The target is the toxin component of a Ruminococcus albus toxin-antitoxin system.

Target sequence: MDTLNFEWDEHKNEINKKKHGLSFETATEVFYDELAILFDDPDHSDDEERFLIIGTLKSSKICIVSHCYRDNDNVIRLISARMATKSEIRYYQEGV

Starting nanobody, numbered sequentially along the chain: EVQLVESGGGLVQAGGSLRLSCVASGITLSRFRNAWYRQPPGNERDWVATIILSRAEYADSVKGRFTVSRDNAKNTLYLQMNSLEPEDTATYYCWDNTNRIWGQGTLVTVSS

Predicted starting complex, target first:
């Protein structure tokens, strides 16, 4: 059973797959990582707050996901997803 | 200064209830993931409950008796503990995933 609710623009999902080789379906996995790190993303927060989360996929790869919250924080809306850079992986592993 | 401060612990008889609070200062609590842990006397910290957005997950030992909640307006995480048992005796800590910090802990003692 999926314990979290996700949504996204399917057109953006297709762009993300082509650009980063990562589907939003797969990217949802980082939200179940108990060690995932969440950041504010103020550069993109005009009408609604955006956040970044860095965490692991089931494959053990580390990715970073841009998202926001909808429906009184009941739904996670994915905006973009990509694999973490070497420095982002190090940040995640060190927990700082 | 960033810190989490737990309160609401104390001595309670088995079958009783307590409501723990964890107030964040210097930061806003994460809207995504916060958790409660407990450390029984002489033991390691054990996971108790996690709130993820509007959903909650519980350790099997507390499922049905404990309820975690969050009040964003008060910047506070709560743990409602009902039907307390002596095995629930522990220092309870809150955890904020975004800032990766622990509170100082609040002691709960459940007597028979």
């Amino acid at each position: 059973m999926d314990t979290l609710n996700f949504e996204w623009d399917e057109h953006k999902n297709e762009i993300n797959k082509k650009k980063h080789g990562l589907s939003f379906e797969t990217a949802t996995e980082v939200f179940y990582d108990e060690l995932a790190i969440l950041f504010d993303d103020p550069d993109h927060s005009d009408d609604e707050e955006r956040f970044l989360i860095i965490g692991t996929l089931k494959s053990s790869k580390i990715c970073i996901v841009s998202h926001c919250y909808r429906d009184n924080d009941n739904v996670i809306r994915l905006i973009s997803a990509r694999m973490a850079t070497k420095s982002e992986i190090r940040y995640y592993q060190e927990g700082v | 200064e960033v810190q989490l401060v737990e309160s609401g612990g104390g001595l309670v008889q088995a079958g009783g209830s307590l409501r723990l609070s964890c107030v964040a200062s210097g930061i806003t609590l994460s809207r995504f993931r916060n958790a409660w842990y407990r450390q029984p006397p002489g033991n390691e910290r054990d996971w108790v409950a996690t709130i993820i957005l509007s959903r909650a997950e519980y350790a099997d030992s507390v499922k049905g008796r404990f309820t975690v909640s969050r009040d964003n307006a008060k910047n506070t995480l709560y743990l409602q503990m009902n039907s307390l048992e002596p095995e629930d005796t522990a220092t309870y800590y809150c955890w904020d995933n975004t800032n990766r910090i622990w509170g100082q802990g609040t002691l709960v003692t459940v007597s028979s």

All structures and binding changes here are computed predictions, not laboratory measurements.

Round 1. Up, down or flat: where does predicted binding go after S54L/N97T/R100V?

Result: Down. In the starting binder, S54 in CDR2 hydrogen-bonds to target N74. In CDR3, N97 and R100 bond to the target backbone at A36 and L35, and R100 also rests on target I37 and G95. Losing these polar side chains may be the cost, but the variant has no reliable pose to confirm it.

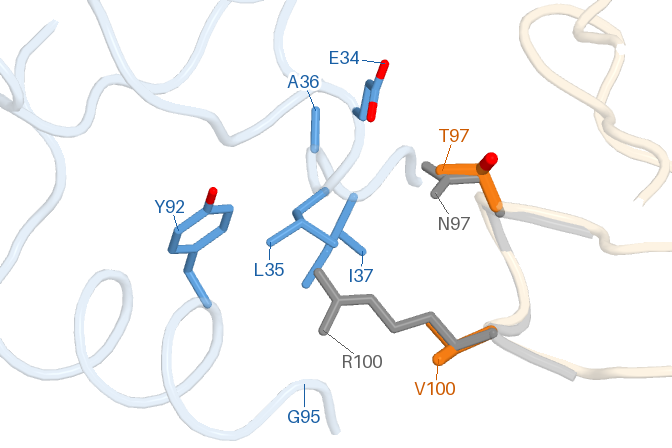
R100V and N97T overlaid on the earlier pose near target L35, A36 and I37, with old side chains gray, new ones orange and target residues blue. The close-ups each come from a single predicted structure, whose polar contacts are dashed; the description keeps to bonds found in a majority of the models.

Round 2. Would L53R/T98F tighten or loosen the modelled grip on the target?

Result: Loosen it. Binder L53 lies against target Y69 and I76, and binder T98 against target L38. Added charge or bulk may suit these largely nonpolar spots poorly, though the new residues cannot be placed with confidence.

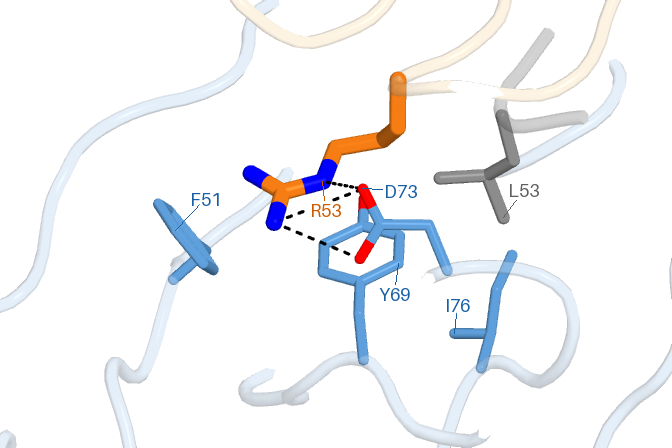
L53R beside target Y69, D73 and I76.

Round 3. Does S30L/F32M/S54E make the nanobody a less effective binder in the prediction?

Result: Yes, less effective. In CDR1, S30 only grazes target L38, but F32 sits on a hydrophobic patch of target F31, L38 and I53. The variant's pose is uncertain. Plausible costs are the lost aromatic ring and a glutamate near acidic target D73.

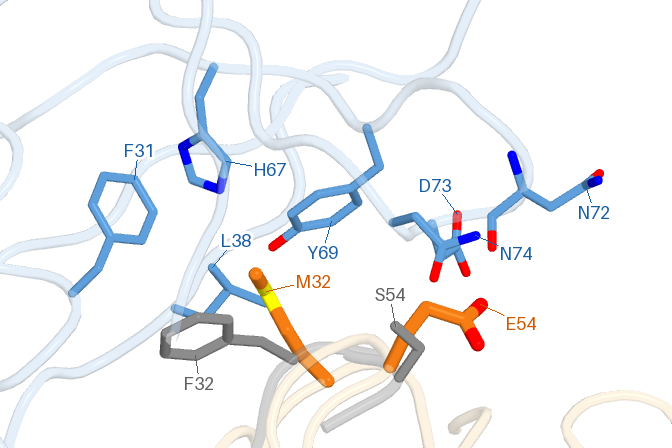
F32M and S54E overlaid on the earlier pose, with target F31, L38, D73 and N74.

Round 4. Compare R31L/N97M/T98L with the running best: which is predicted to bind more tightly?

Result: The running best. Its R31 forms salt bridges with target E49 and D73 and leans on target Y69. Leucine cannot pair with those acids, and methionine is a poor replacement for binder N97's hydrogen bond. Without a dependable pose, either explanation is an inference.

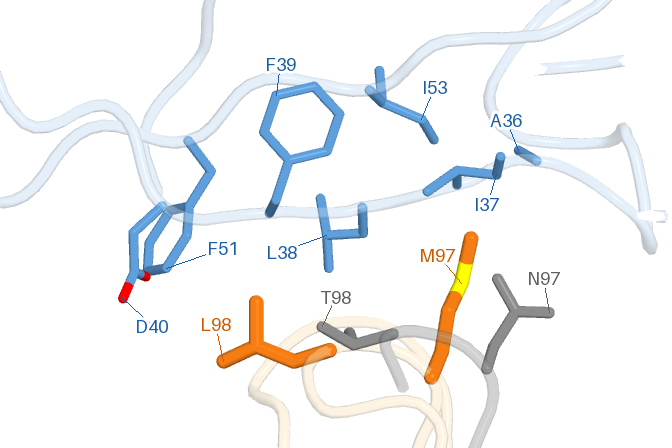
N97M and T98L near target A36, I37 and L38.

Round 5. Claim: S54N/N97F/T98S and the running best have about equal predicted affinity. True or false?

Result: True, and the running best stays. Asparagine and serine keep binder positions 54 and 98 polar, but phenylalanine cannot form N97's side-chain bond to target A36. The new pose is unresolved, so contacts do not explain the tie.

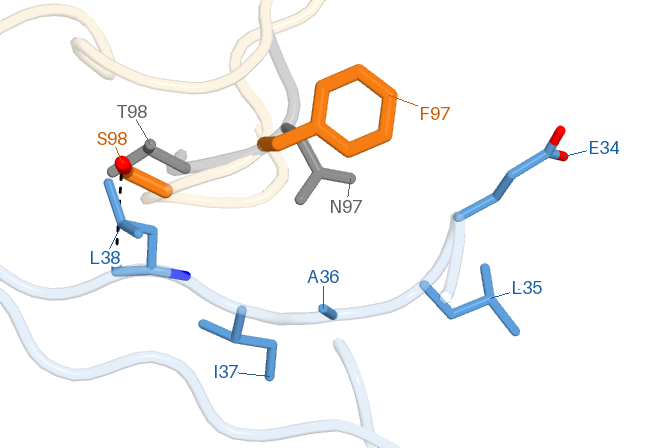
T98S and N97F alongside target E34 through L38.

Round 6. Rank R31Y/L53G against the running best: which is expected to bind more strongly?

Result: The running best. Tyrosine removes the charge that pairs with target E49 and D73, and glycine removes the side chain covering target Y69 and I76. Either could matter, and no trustworthy pose separates them.

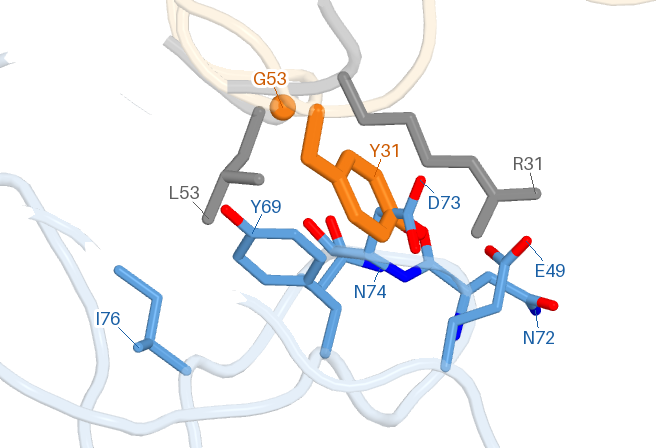
R31Y and L53G overlaid on the earlier pose, with target E49, Y69, D73 and I76.

Round 7. Is computed binding up, down or flat after R55Y/E57R?

Result: Down. In CDR2, R55 hydrogen-bonds to the backbone of target T3, while E57 has no stable partner. Losing that bond may hurt, but the variant's placement is unclear.

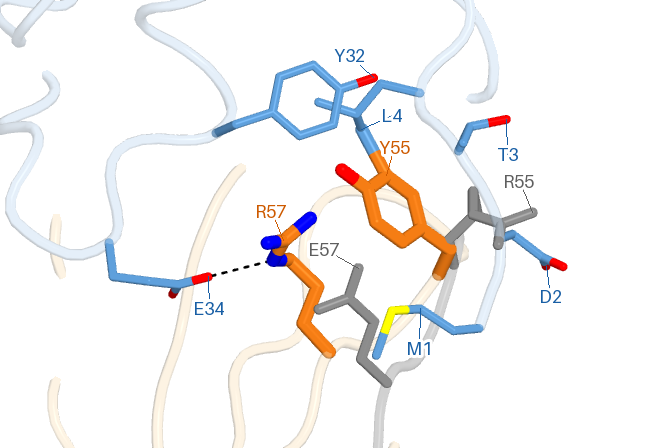
R55Y and E57R near target M1, D2, T3 and L4.

Round 8. Would T98G/N99R tighten or loosen the predicted grip?

Result: Tighten it, and this becomes the running best. Where binder T98 rests against target L38, G98 makes a backbone-to-backbone hydrogen bond with it. Binder N99 has no lasting contact, whereas R99 bonds to the same target residue's backbone and forms a salt bridge with target D40. Glycine may let CDR3 approach more closely while arginine adds charge pairing, but their contributions are not separated.

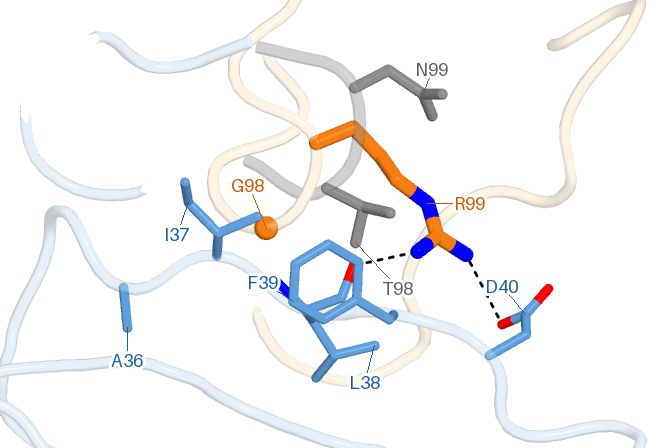
T98G and N99R beside target L38, F39 and D40.

Round 9. Does R31D/F32L/I52V render the binder less effective, as modelled?

Result: Yes, far less effective, with no settled pose. Aspartate puts a negative charge where binder R31 pairs with target D73, so repulsion is plausible. Leucine also removes the ring that touches target L4 and F31. Binder I52 only brushes target L4 beforehand.

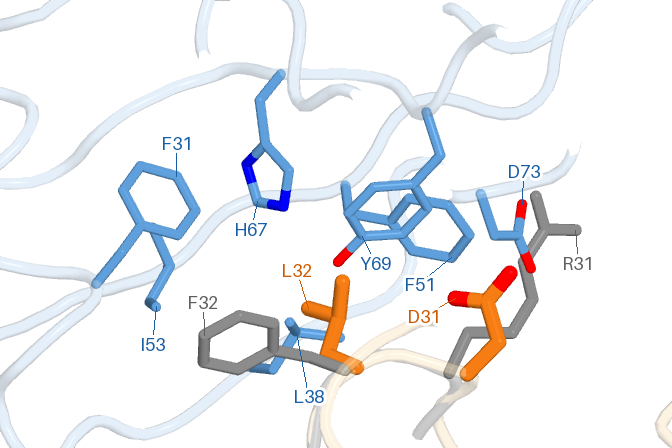
F32L and R31D overlaid on the earlier pose, with target F31, L38, Y69 and D73.

Round 10. Compare R55V/R100L with the running best: which has the tighter computed binding?

Result: The running best, by a wide margin. Its R55 pairs with target D2 and bonds to the target backbone at T3, while its R100 bonds to that backbone at L35 and Y92. Hydrocarbon side chains can do none of this, which may explain the drop, although their new positions are uncertain.

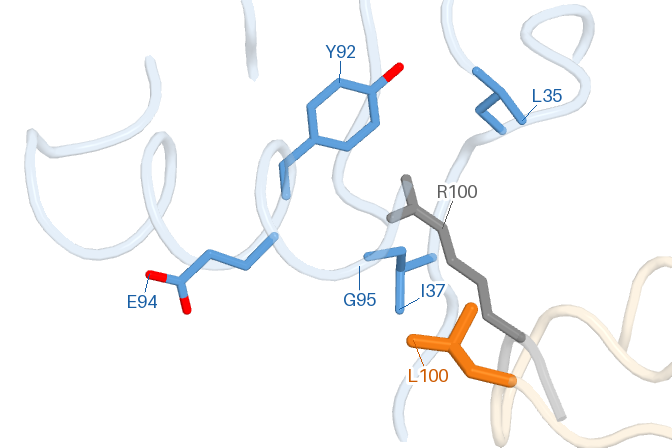
R100L among target L35, I37, Y92 and G95.

Round 11. Claim: N34M/L53A/S54A and the running best are predicted to bind about equally. True or false?

Result: False; the variant is predicted to bind far better and is carried forward. Binder A53 keeps leucine's contacts with target Y69 and I76 but leaves target D73. Binder A54 trades serine's hydrogen bond to target N74 for a backbone-to-backbone bond with target D73, and nestles against both. Smaller side chains may let CDR2 settle closer. Binder position 34 has no steady contact before or after, so its role is unknown.

Elsewhere, binder F32 shifts from target L4 to A36, and binder R99 loses its backbone bond to target L38.

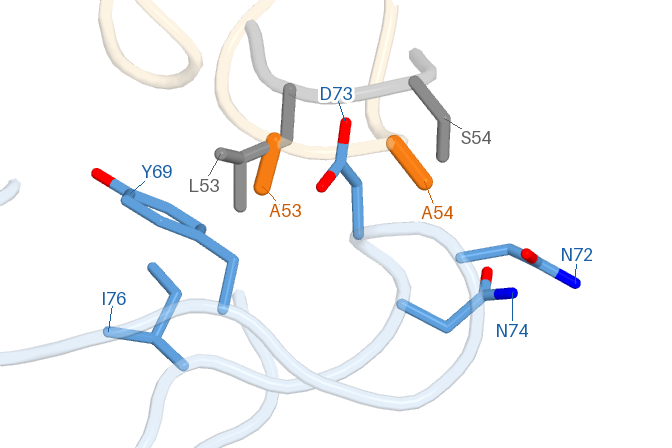
L53A and S54A beside target Y69, D73, N74 and I76.

Round 12. Rank R31K/R55Q against the running best: which binds more strongly in the prediction?

Result: The variant appears stronger and becomes the running best. Binder K31 preserves the contact with target Y69 and the salt bridge to target D73. Binder Q55 stays against target L4 but loses the bond to target T3, while binder R100 gains one to the backbone of target G95. These small shifts do not clearly explain the gain.

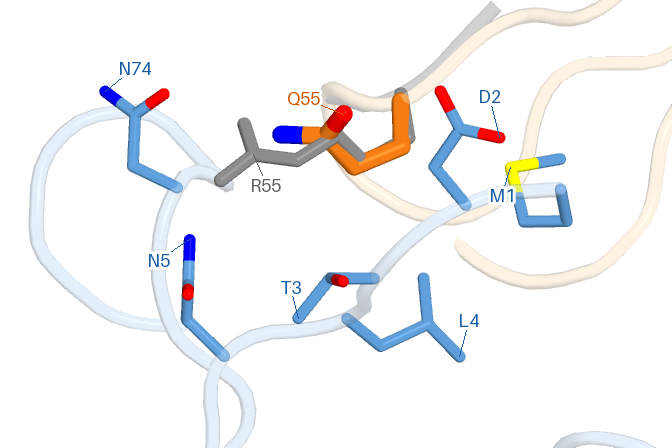
R55Q near target D2, T3 and L4.

Round 13. Up, down or flat: what happens to modelled binding after R33A/A53G/R99S?

Result: Sharply down, with no reliable pose. Binder R33 bonds to the target backbone at F31 and D33, binder A53 touches target Y69 and I76, and binder R99 pairs with target D40. Shortening all three probably weakens every CDR's hold at once.

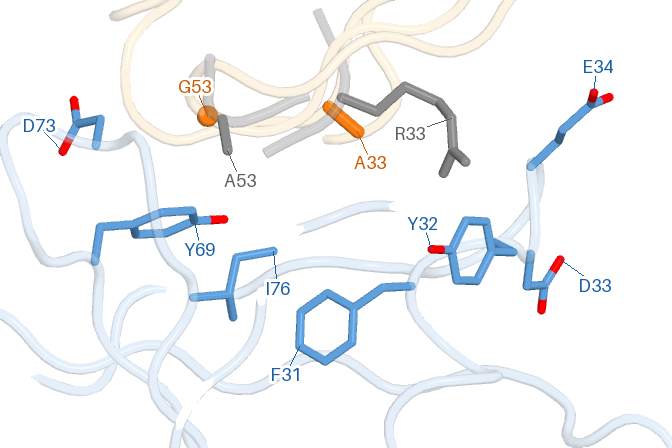
R33A and A53G with target F31, D33, Y69 and I76.

Round 14. Would I27K/S30R/I52T be expected to tighten or loosen the grip?

Result: Loosen it greatly, and the pose changes. Binder I27 and S30 hardly reach the target, whereas K27 lies on target L38, F51 and Y69 and pairs with target D73. Binder R30 remains peripheral. Binder position 52 leaves target M1 and L4 to hydrogen-bond with target E34. New contacts in a different pose need not make up for the old arrangement.

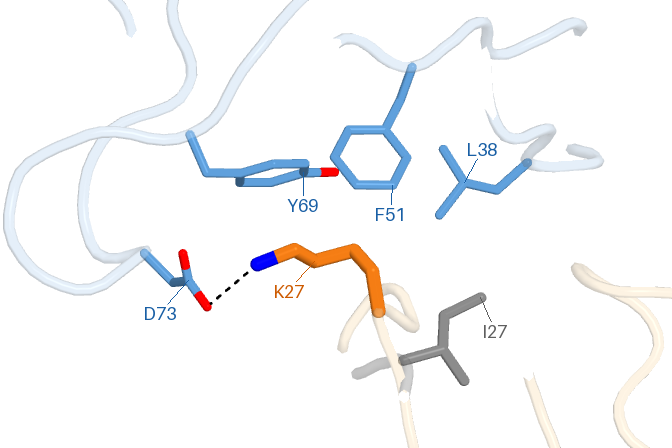
I27K near target L38, F51, Y69 and D73, with the old binder overlaid on the new pose.

Round 15. Does A53L/N97S/R99N make predicted binding less effective?

Result: Yes, far less. Binder S97 loses asparagine's bond to the backbone of target E34, and binder N99 loses the salt bridge to target D40. Leucine still touches target Y69 and I76, but neighbouring binder A54 loses its hold on target D73 and N74, suggesting that bulk displaces CDR2.

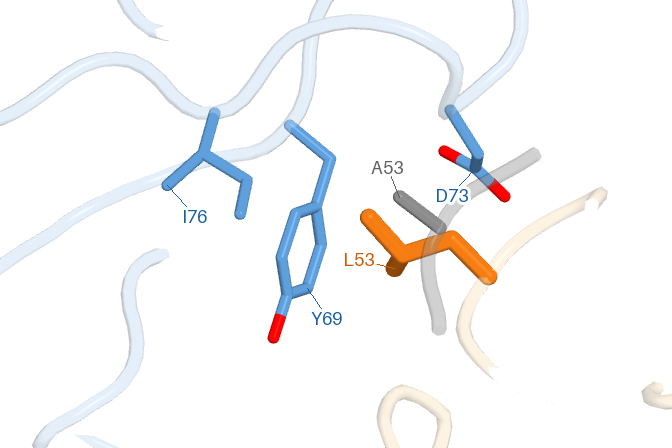
A53L beside target Y69, D73 and I76.

Round 16. Compare F32L/R100N with the running best: which is modelled to bind more tightly?

Result: The running best, by far. Binder F32 spans target F31, A36, L38 and I53, of which leucine reaches only the first. Binder R100 bonds to the target backbone at L35, A36 and G95, while asparagine finds no stable partner. Both replacements seem too small for their sites.

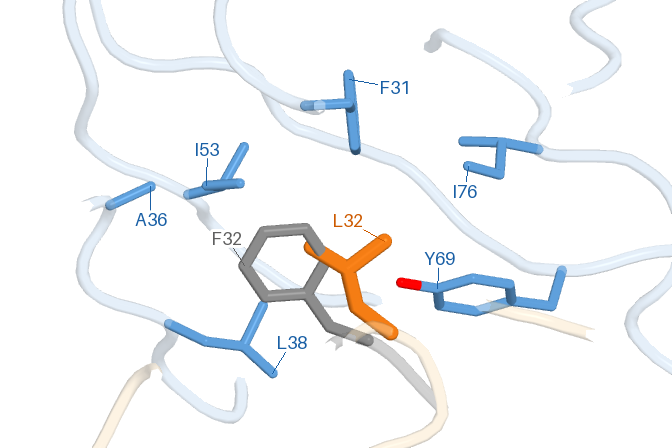
F32L facing target F31, A36, L38 and I53.

Round 17. Claim: A54G/G98S leaves predicted binding about equal to that of the running best. True or false?

Result: False; the variant is predicted to bind far worse. The backbone bonds to target D73 and L38 survive, and binder S98 adds contact with target I37 and L38. However, binder G54 loses target N74, binder F32 loses target A36 and L38, and binder R33 loses its bond to target D33. Small substitutions in CDR2 and CDR3 apparently disturb how CDR1 sits.

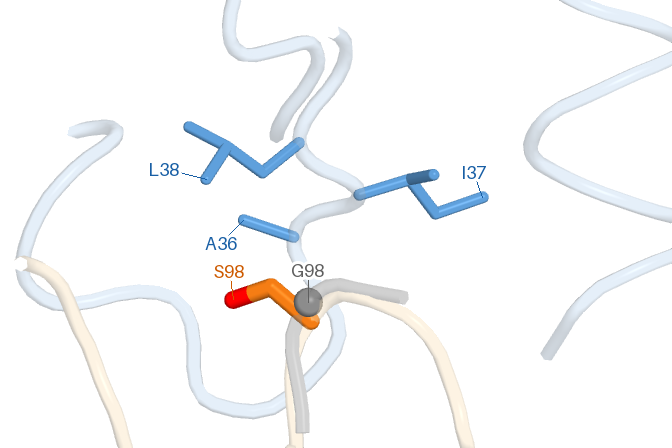
G98S alongside target A36, I37 and L38.

The best design overall comes from round 12. It carries R31K/N34M/L53A/S54A/R55Q/T98G/N99R, has a confidently modelled interface and is predicted to bind far better than the start.

Final sequence: EVQLVESGGGLVQAGGSLRLSCVASGITLSKFRMAWYRQPPGNERDWVATIIAAQAEYADSVKGRFTVSRDNAKNTLYLQMNSLEPEDTATYYCWDNGRRIWGQGTLVTVSS

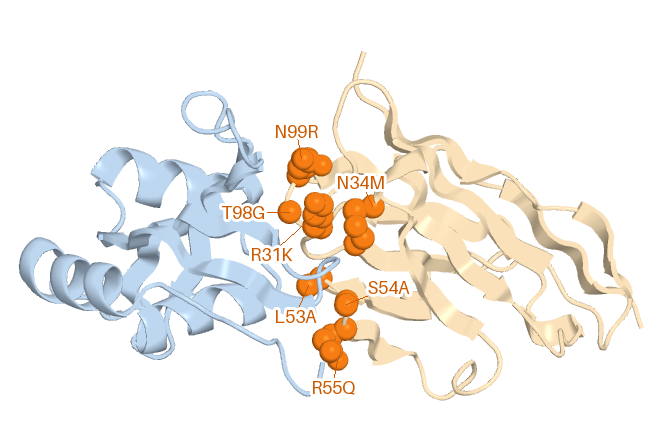
The final complex, with the target pale blue, the binder pale orange and side chains that differ from the start as orange spheres.

Every round combines substitutions, so preferences at single positions are inferences. In CDR1, the predictions favor a positive residue at 31 for target D73, phenylalanine at 32 for the hydrophobic patch around target F31 and L38, and arginine at 33 for the target backbone. In CDR2, they favor a nonpolar residue at 52 against target M1 and L4, and alanines at 53 and 54, which touch target Y69, I76 and N74 while allowing backbone pairing with target D73. Glutamine serves at 55. In CDR3, they favor glycine at 98 against the backbone of target L38, arginine at 99 for target D40, and asparagine at 97 and arginine at 100 for further bonds to the target backbone.

The predictions argue against removing or reversing the charge at binder position 31, dropping the ring at 32, making 55 or 100 hydrophobic, and shortening the arginines at 33, 99 or 100. They also disfavor bulk at 53 or 98, and trimming the alanines at 53 and 54 down to glycine.